The starting design is an antibody Fv that sits on a loop-rich face of large ribosomal subunit protein uL16c, with VH supplying most of the contacts.

Target: MLSPKRTKFRKQHRNRMNGKASKGNTIAFGEYALQTLEPVWLTARQIEATRRTITRYVKRGGKIWIRVFPDKPITARPAETRMGSGKGATEYWVAVIKPGHILFEIAGVSKQTAQEAMKLASYKLPIKTKFITKQ

Starting design: VH: QVQLVQSGAEVKKPGASVKVSCKAFGYNSLFYHIHWVRQAPGQGLEWVGWIFPVAGDTRYAQKFQGRVTMTRDTSISTAYMELSRLRSDDTAVYYCARSAKLRGVVAFDYWGQGTMVTVSS VL: DIQMTQSPSSVSASVGDRVTIACQASQSIDDHLNWYQQRPGKAPQLLIYKASILHSGVPSRFSGSGSGTDFTLTINSLQPEDFATYYCQQSYGADDTFGGGTKLEIK

A model of the two together, with the target as the first chain:
Amino acid sequence: MLSPKRTKFRKQHRNRMNGKASKGNTIAFGEYALQTLEPVWLTARQIEATRRTITRYVKRGGKIWIRVFPDKPITARPAETRMGSGKGATEYWVAVIKPGHILFEIAGVSKQTAQEAMKLASYKLPIKTKFITKQ
Amino acid sequence: QVQLVQSGAEVKKPGASVKVSCKAFGYNSLFYHIHWVRQAPGQGLEWVGWIFPVAGDTRYAQKFQGRVTMTRDTSISTAYMELSRLRSDDTAVYYCARSAKLRGVVAFDYWGQGTMVTVSS
Amino acid sequence: DIQMTQSPSSVSASVGDRVTIACQASQSIDDHLNWYQQRPGKAPQLLIYKASILHSGVPSRFSGSGSGTDFTLTINSLQPEDFATYYCQQSYGADDTFGGGTKLEIK
């Protein structure tokens, strides 16, 4: 699972991602990818569920890369119950994702297999996605 | 139960601006895109754009770039669409709609009642 | 932008008739095609999503078919409440686009 466990990331304030510096909008590792067309906050749980969906479909075939990391802590306490100037405890983590970002990559399988795996993965996600191939 | 409630009808002069509101009820509005769609009298539906409330990100149809601004107030679950430099051909009913992914396909599953905006000299 | 072309622009029919409405995309949109019904003076309502799946509460006399570029909405045995305007809409691209609409009128 790609989530901060007990390291500096779990206690961090939100780090500002420099979208221009890494953009994450082109395939870097694999041959095929799943790309978002919309912004979204994906929880670590959603990312892992999607990864498992891809893995189960391809079984022992291929290699999968996760291009998003849930580095933003979310406090679940409602604002009306939050005391004074304190922040609530971290309840879960999300990846802040901009349109065009690559979510998952895959290699070592046929295009047909990759396309179907990514279609199944897209069902787990709340946003529009696109299957893309390396150029 | 999911419901979208829009602000009342408006009459404006050419060159003015209008700001229409859309308040969400019955679901966590932060995580669903709100779309704006307009319909001129006797005409079809025209997509204007969307806002993602939690992040404030927007996307506008090219036709409206530079004249439309979509905002939100997450504390009251309300999205806004502001259209500036109004012309008579901006006379339309403006709808807000929620999008959701239904069996892998995004659709507009709940719509506001519409806001009539009339632009006349 | 993905252009959506609906035909016919209007159709006159009687209660009990079968009506077919076509929608064509300018490029493949797989099954990312939705249909909306708009009764006079009302907001649109989702009728069919994913080309062929009826939204909750939609009567079985409605059906949708197609994939890729060519899609069809069929209404079997028209009822008085079915006289409305019907729109297709694609959600495949980053922008959402609607067909021009088909107005279904009483003959």

Every structure and effect here comes from computational prediction, with nothing measured. Numbering is sequential along each chain; binder residues are marked VH or VL, and unmarked residues are the target's.

VH W50, VH F52 and VH V54 cover the stretch from P39 to W41, while VH D57 rests on P39 and forms a salt bridge with K98. VH K101 hydrogen-bonds to the backbone of S122, L125 and I127, and VL K50 to Y123. K128 is held between VH V106, the backbone of VL G93 and the carboxylate of VL D96.

The first design combines VH V54→I, at the valine against W41, with VH D57→I, at the aspartate meeting P39 and K98. The predicted call is much weaker binding than the start, which remains the incumbent. No reliable pose emerges. Isoleucine cannot pair with K98, and extra bulk may crowd W41, but the two effects cannot be separated.

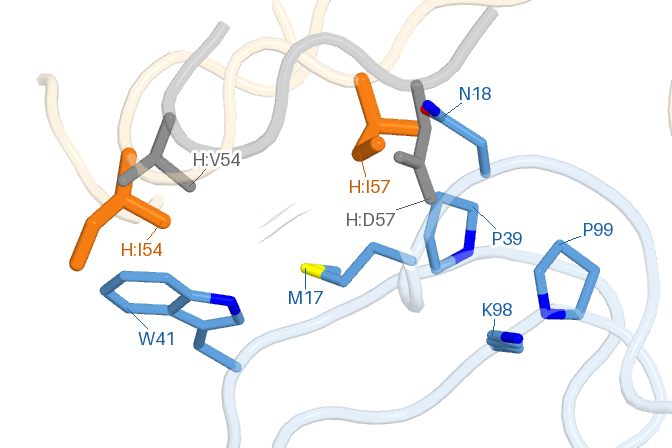
VH D57→I and VH V54→I near P39, W41 and K98, with old side chains gray, new ones orange and target residues blue. Here and below, any dashes link polar atoms that lie close in one sampled model; some don't hold up in repeat predictions, and the text doesn't count them.

Next, VH D57→S shortens that same partner of K98, and VH G104→L adds a side chain where glycine grazes Y123. Bearing these replacements, the binder is expected to bind far less strongly. Its placement is uncertain; either the lost charge or a less flexible CDR-H3 could be responsible.

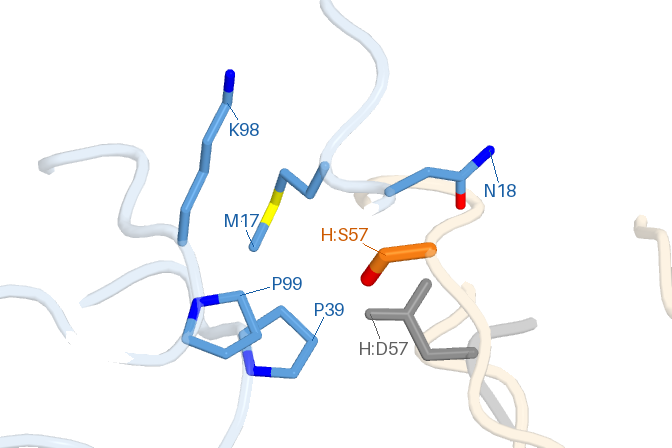
VH D57→S beside P39, K98 and P99.

VH G104→L returns with VL S91→L and VL A94→I. The glycine brushes Y123, the serine K128, and the alanine both L37 and K128. The computed change in binding is a large decrease, and the complex has no well-defined arrangement. All three replacements enlarge small residues, so these loops may have little room to spare.

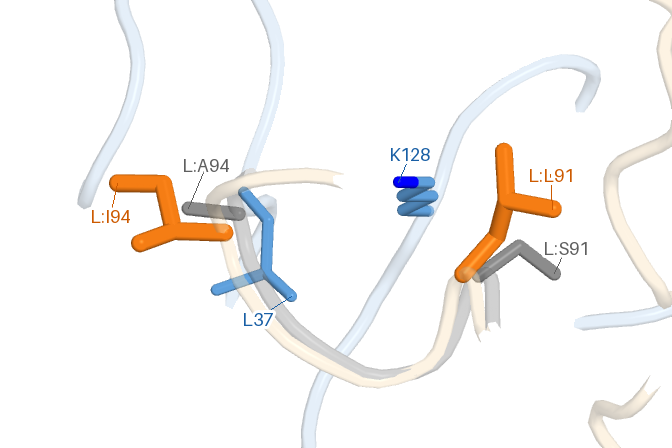
VL A94→I and VL S91→L near L37 and K128, overlaid on the incumbent's pose.

VL G93→F and VL D96→Q alter two partners of K128, one giving a backbone hydrogen bond and the other a salt bridge. On evaluation, this design is predicted to bind much more weakly than the incumbent. It cannot be placed with confidence. Glutamine lacks the charge that complements lysine, and a phenyl ring might obstruct the backbone's approach.

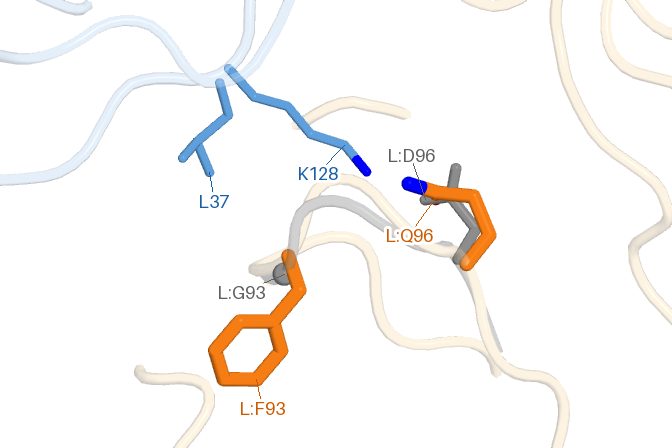
VL G93→F and VL D96→Q with L37 and K128, superimposed on the incumbent's pose.

The next design carries VH F31→Y, VL H32→E and VL I53→T. The phenylalanine only skims W41, and neither VL residue makes a lasting contact. The prediction is enhanced binding, and this becomes the incumbent. VH Y31 now packs against W41, and VL S91 gains a backbone hydrogen bond to K128. Better aromatic packing is a tempting explanation, though the VL replacements, still without steady contacts, could act indirectly.

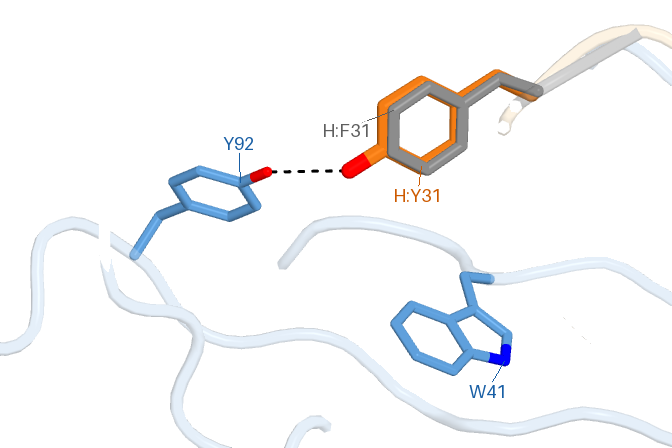
VH F31→Y beside the target's W41 and Y92.

On that background come VH Y31→I, VL Y92→R and VL D96→G, replacing the ring on W41, a glancing contact with L37 and the salt bridge to K128. With these changes, the modelled binder holds the target far less strongly and finds no convincing pose. Both designs that remove VL D96 fare badly, which suggests its charge matters without isolating it.

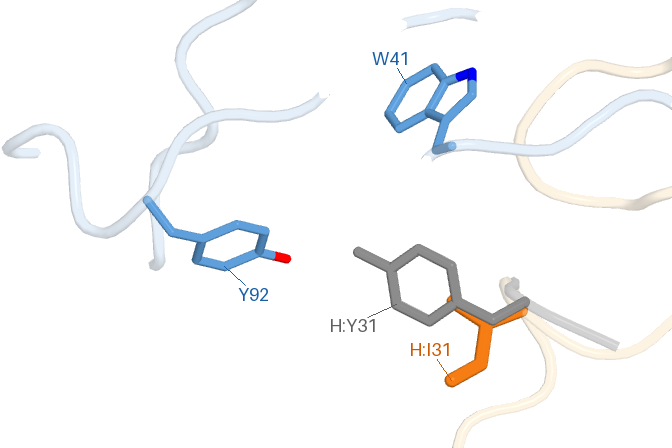
VH Y31→I near the target's W41 and Y92, laid onto the incumbent's pose.

VH H33→L is then paired with VH D57→Y. The histidine lightly touches E38, P39 and I127; the aspartate, in this incumbent, packs on P39 without its earlier salt bridge. Predicted binding increases, and both replacements are kept. VH L33 settles against E38 and P39, VH Y57 spans P39 and K98, and VH W50 reaches P99. Proline rings and the aliphatic stems of glutamate and lysine offer nonpolar surface, which plausibly suits leucine and tyrosine.

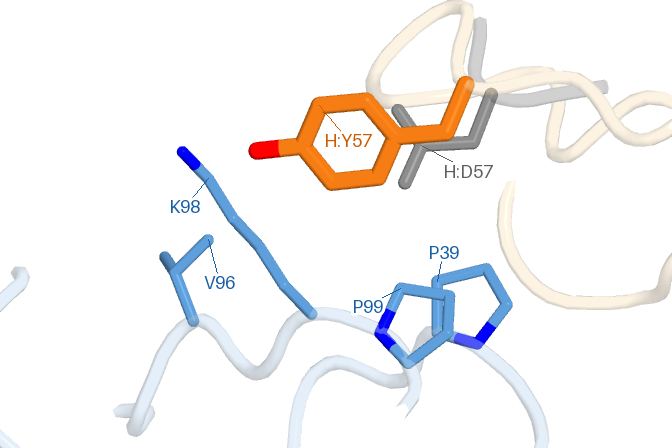
VH D57→Y among P39, V96, K98 and P99.

VH V106→I and VL G93→S modestly enlarge the valine lying on K128 and the glycine hydrogen-bonded to it. This design is computed to bind about as strongly as the incumbent, which stays. VH I106 adds contact with I127 and VL S93 preserves the backbone bond, while VH W50 loses P99. Small additions seem tolerated here, although opposing effects could be cancelling.

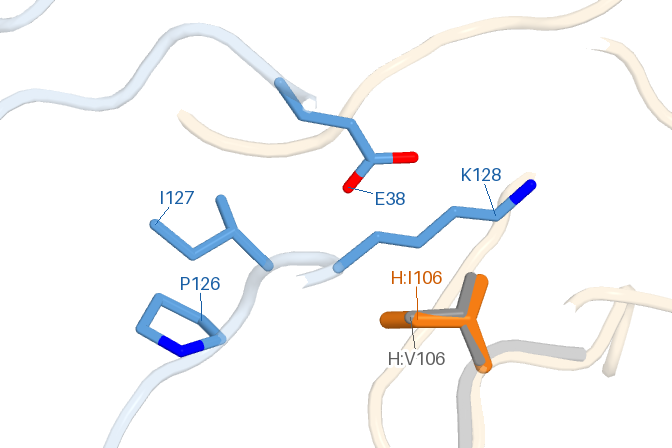
VH V106→I with E38, P126, I127 and K128.

Now VH K101→I accompanies VH V106→W. Besides its three bonds to the target backbone, the lysine hydrogen-bonds to the S122 side chain and lies along P126 and I127; the valine rests on K128. The predicted call is sharply reduced binding, with no trustworthy pose. Isoleucine's side chain cannot donate those hydrogen bonds, and tryptophan may be too large beside K128.

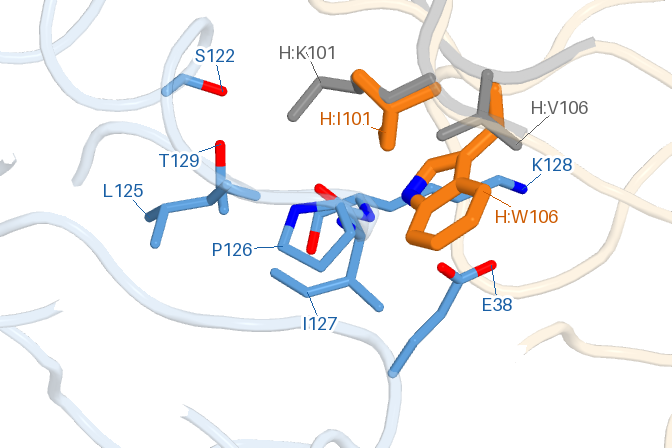
VH K101→I and VH V106→W near S122 and L125 through K128, overlaid on the incumbent's pose.

VH Y31→F and VH L33→H restore two starting residues, where tyrosine contacts W41 and leucine contacts E38 and P39. Bearing both, the binder is expected to bind much less strongly. Yet VH F31 touches the target's W41, Y92 and V94, and VH H33 hydrogen-bonds to the P39 backbone, although VH W50 leaves P99. These contacts do not readily explain so large a drop.

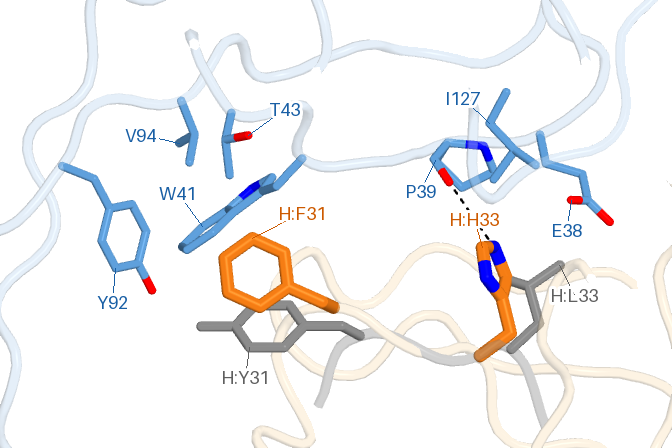
VH Y31→F and VH L33→H with the target's E38, P39, W41, Y92 and V94.

VH K101→T and VH G104→I replace the lysine bonded to S122, L125 and I127 and the glycine at the edge of Y123. The computed change is a steep decrease in binding, leaving the pose unresolved. Threonine is probably too short to stand in for lysine. However, every design with a bulky residue at VH 104 has also suffered, so either replacement could be the cause.

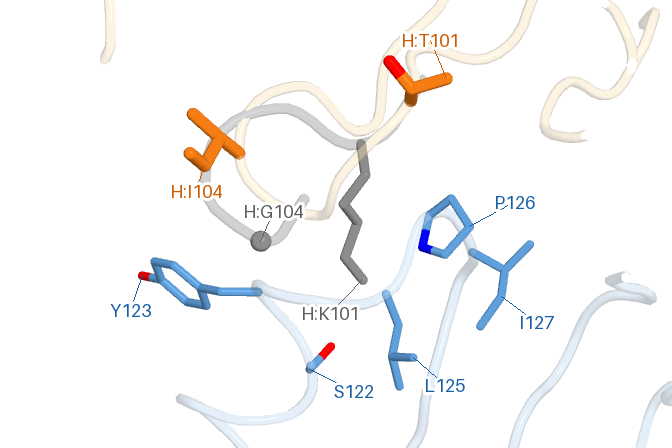
VH K101→T and VH G104→I near S122, Y123, L125 and I127, superimposed on the incumbent's pose.

Another design joins VH Y32→K, VH R103→G and VH V106→I. The tyrosine has no stable contact, the arginine grazes Y123, and the valine packs against K128. It is predicted to bind more strongly than the incumbent and takes its place. VH I106 covers I127 and K128, the other two new residues make no steady contact, and VH K101 loses its bond to the S122 side chain. The same isoleucine brought no net gain alongside VL G93→S, so altered loop shape or flexibility may contribute here.

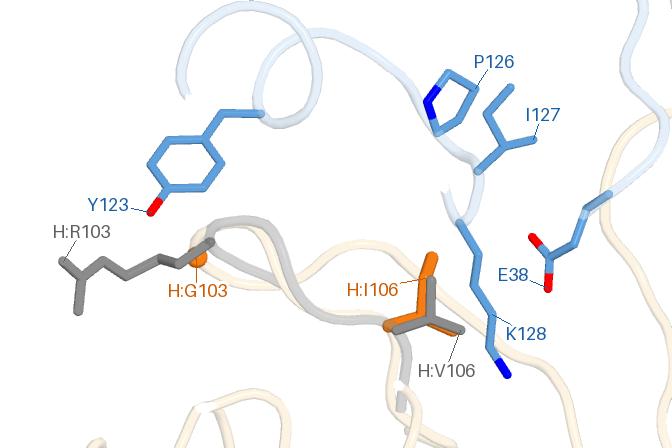
VH V106→I and VH R103→G with Y123, P126, I127 and K128.

From there, VH L33→H and VH Y57→I exchange the leucine on E38 and P39 and the tyrosine on P39 and K98. The prediction is greatly reduced binding. VH H33 bonds to the P39 backbone, VH I57 retains P39 but loses K98, and the binder shifts on the target. Hydrophobicity alone appears insufficient at VH 57.

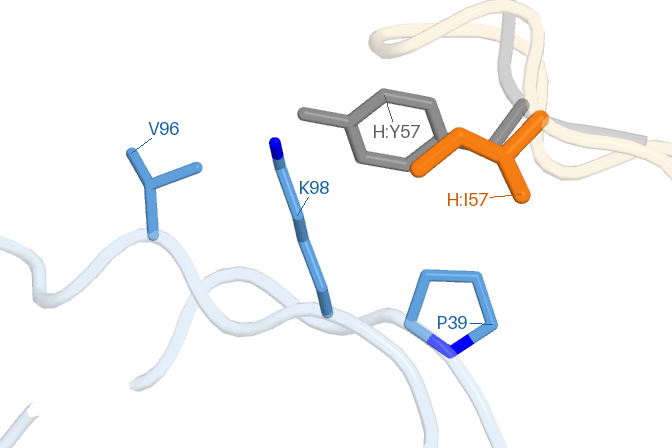
VH Y57→I beside P39, V96 and K98.

VH L33→H is also tried with VH Y57→D, replacing the same residues over E38, P39 and K98. With this pair, the modelled binder binds less strongly than the incumbent. The histidine again bonds to the P39 backbone, VH D57 touches P39 and forms a salt bridge with K98, and VL S91 gains a backbone bond to K128. This design differs from the preceding one only at VH 57 and loses less, so aspartate is favored over isoleucine, probably because it engages K98.

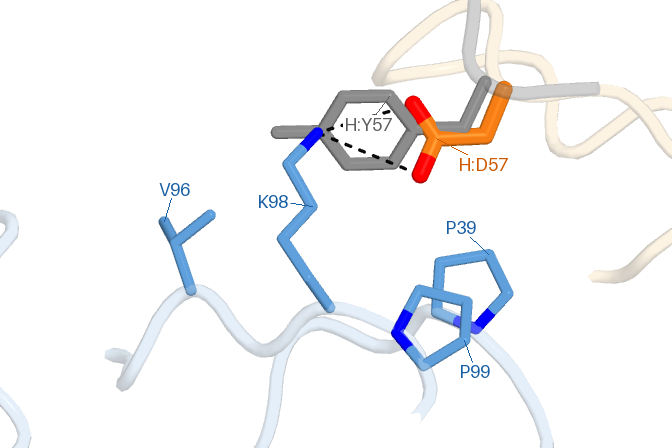
VH Y57→D beside P39, V96, K98 and P99.

The best design overall therefore carries VH F31→Y, VH Y32→K, VH H33→L, VH D57→Y, VH R103→G, VH V106→I, VL H32→E and VL I53→T. Its interface is confidently modelled, and its predicted binding is far better than the start's.

Final design: VH: QVQLVQSGAEVKKPGASVKVSCKAFGYNSLYKLIHWVRQAPGQGLEWVGWIFPVAGYTRYAQKFQGRVTMTRDTSISTAYMELSRLRSDDTAVYYCARSAKLGGVIAFDYWGQGTMVTVSS VL: DIQMTQSPSSVSASVGDRVTIACQASQSIDDELNWYQQRPGKAPQLLIYKASTLHSGVPSRFSGSGSGTDFTLTINSLQPEDFATYYCQQSYGADDTFGGGTKLEIK

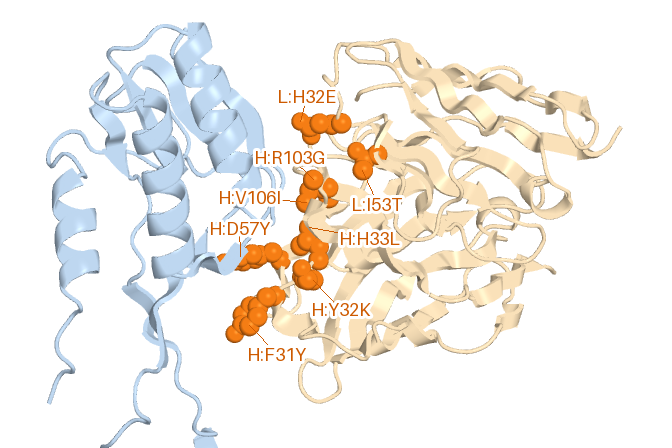
The whole final complex, with the target pale blue, the binder pale orange and side chains that differ from the start as orange spheres.

Against this target, the predictions favor a largely aromatic cover over P39 to W41: tyrosine at VH 31 and leucine at VH 33, alongside VH W50, VH F52 and VH V54. VH 57 does best with a side chain that reaches both P39 and K98, as tyrosine does. They also favor keeping lysine at VH 101 to bond with the backbone of S122, L125 and I127, and surrounding K128 with an acid at VL 96, a small residue at VL 93, and isoleucine or valine at VH 106. Since the replacements came in groups, the cautions are inferences: avoid removing the charges at VH 101 and VL 96, returning histidine to VH 33, putting isoleucine at VH 57, or adding large hydrophobic side chains at VH 104, VH 106 or the small CDR-L3 positions near K128.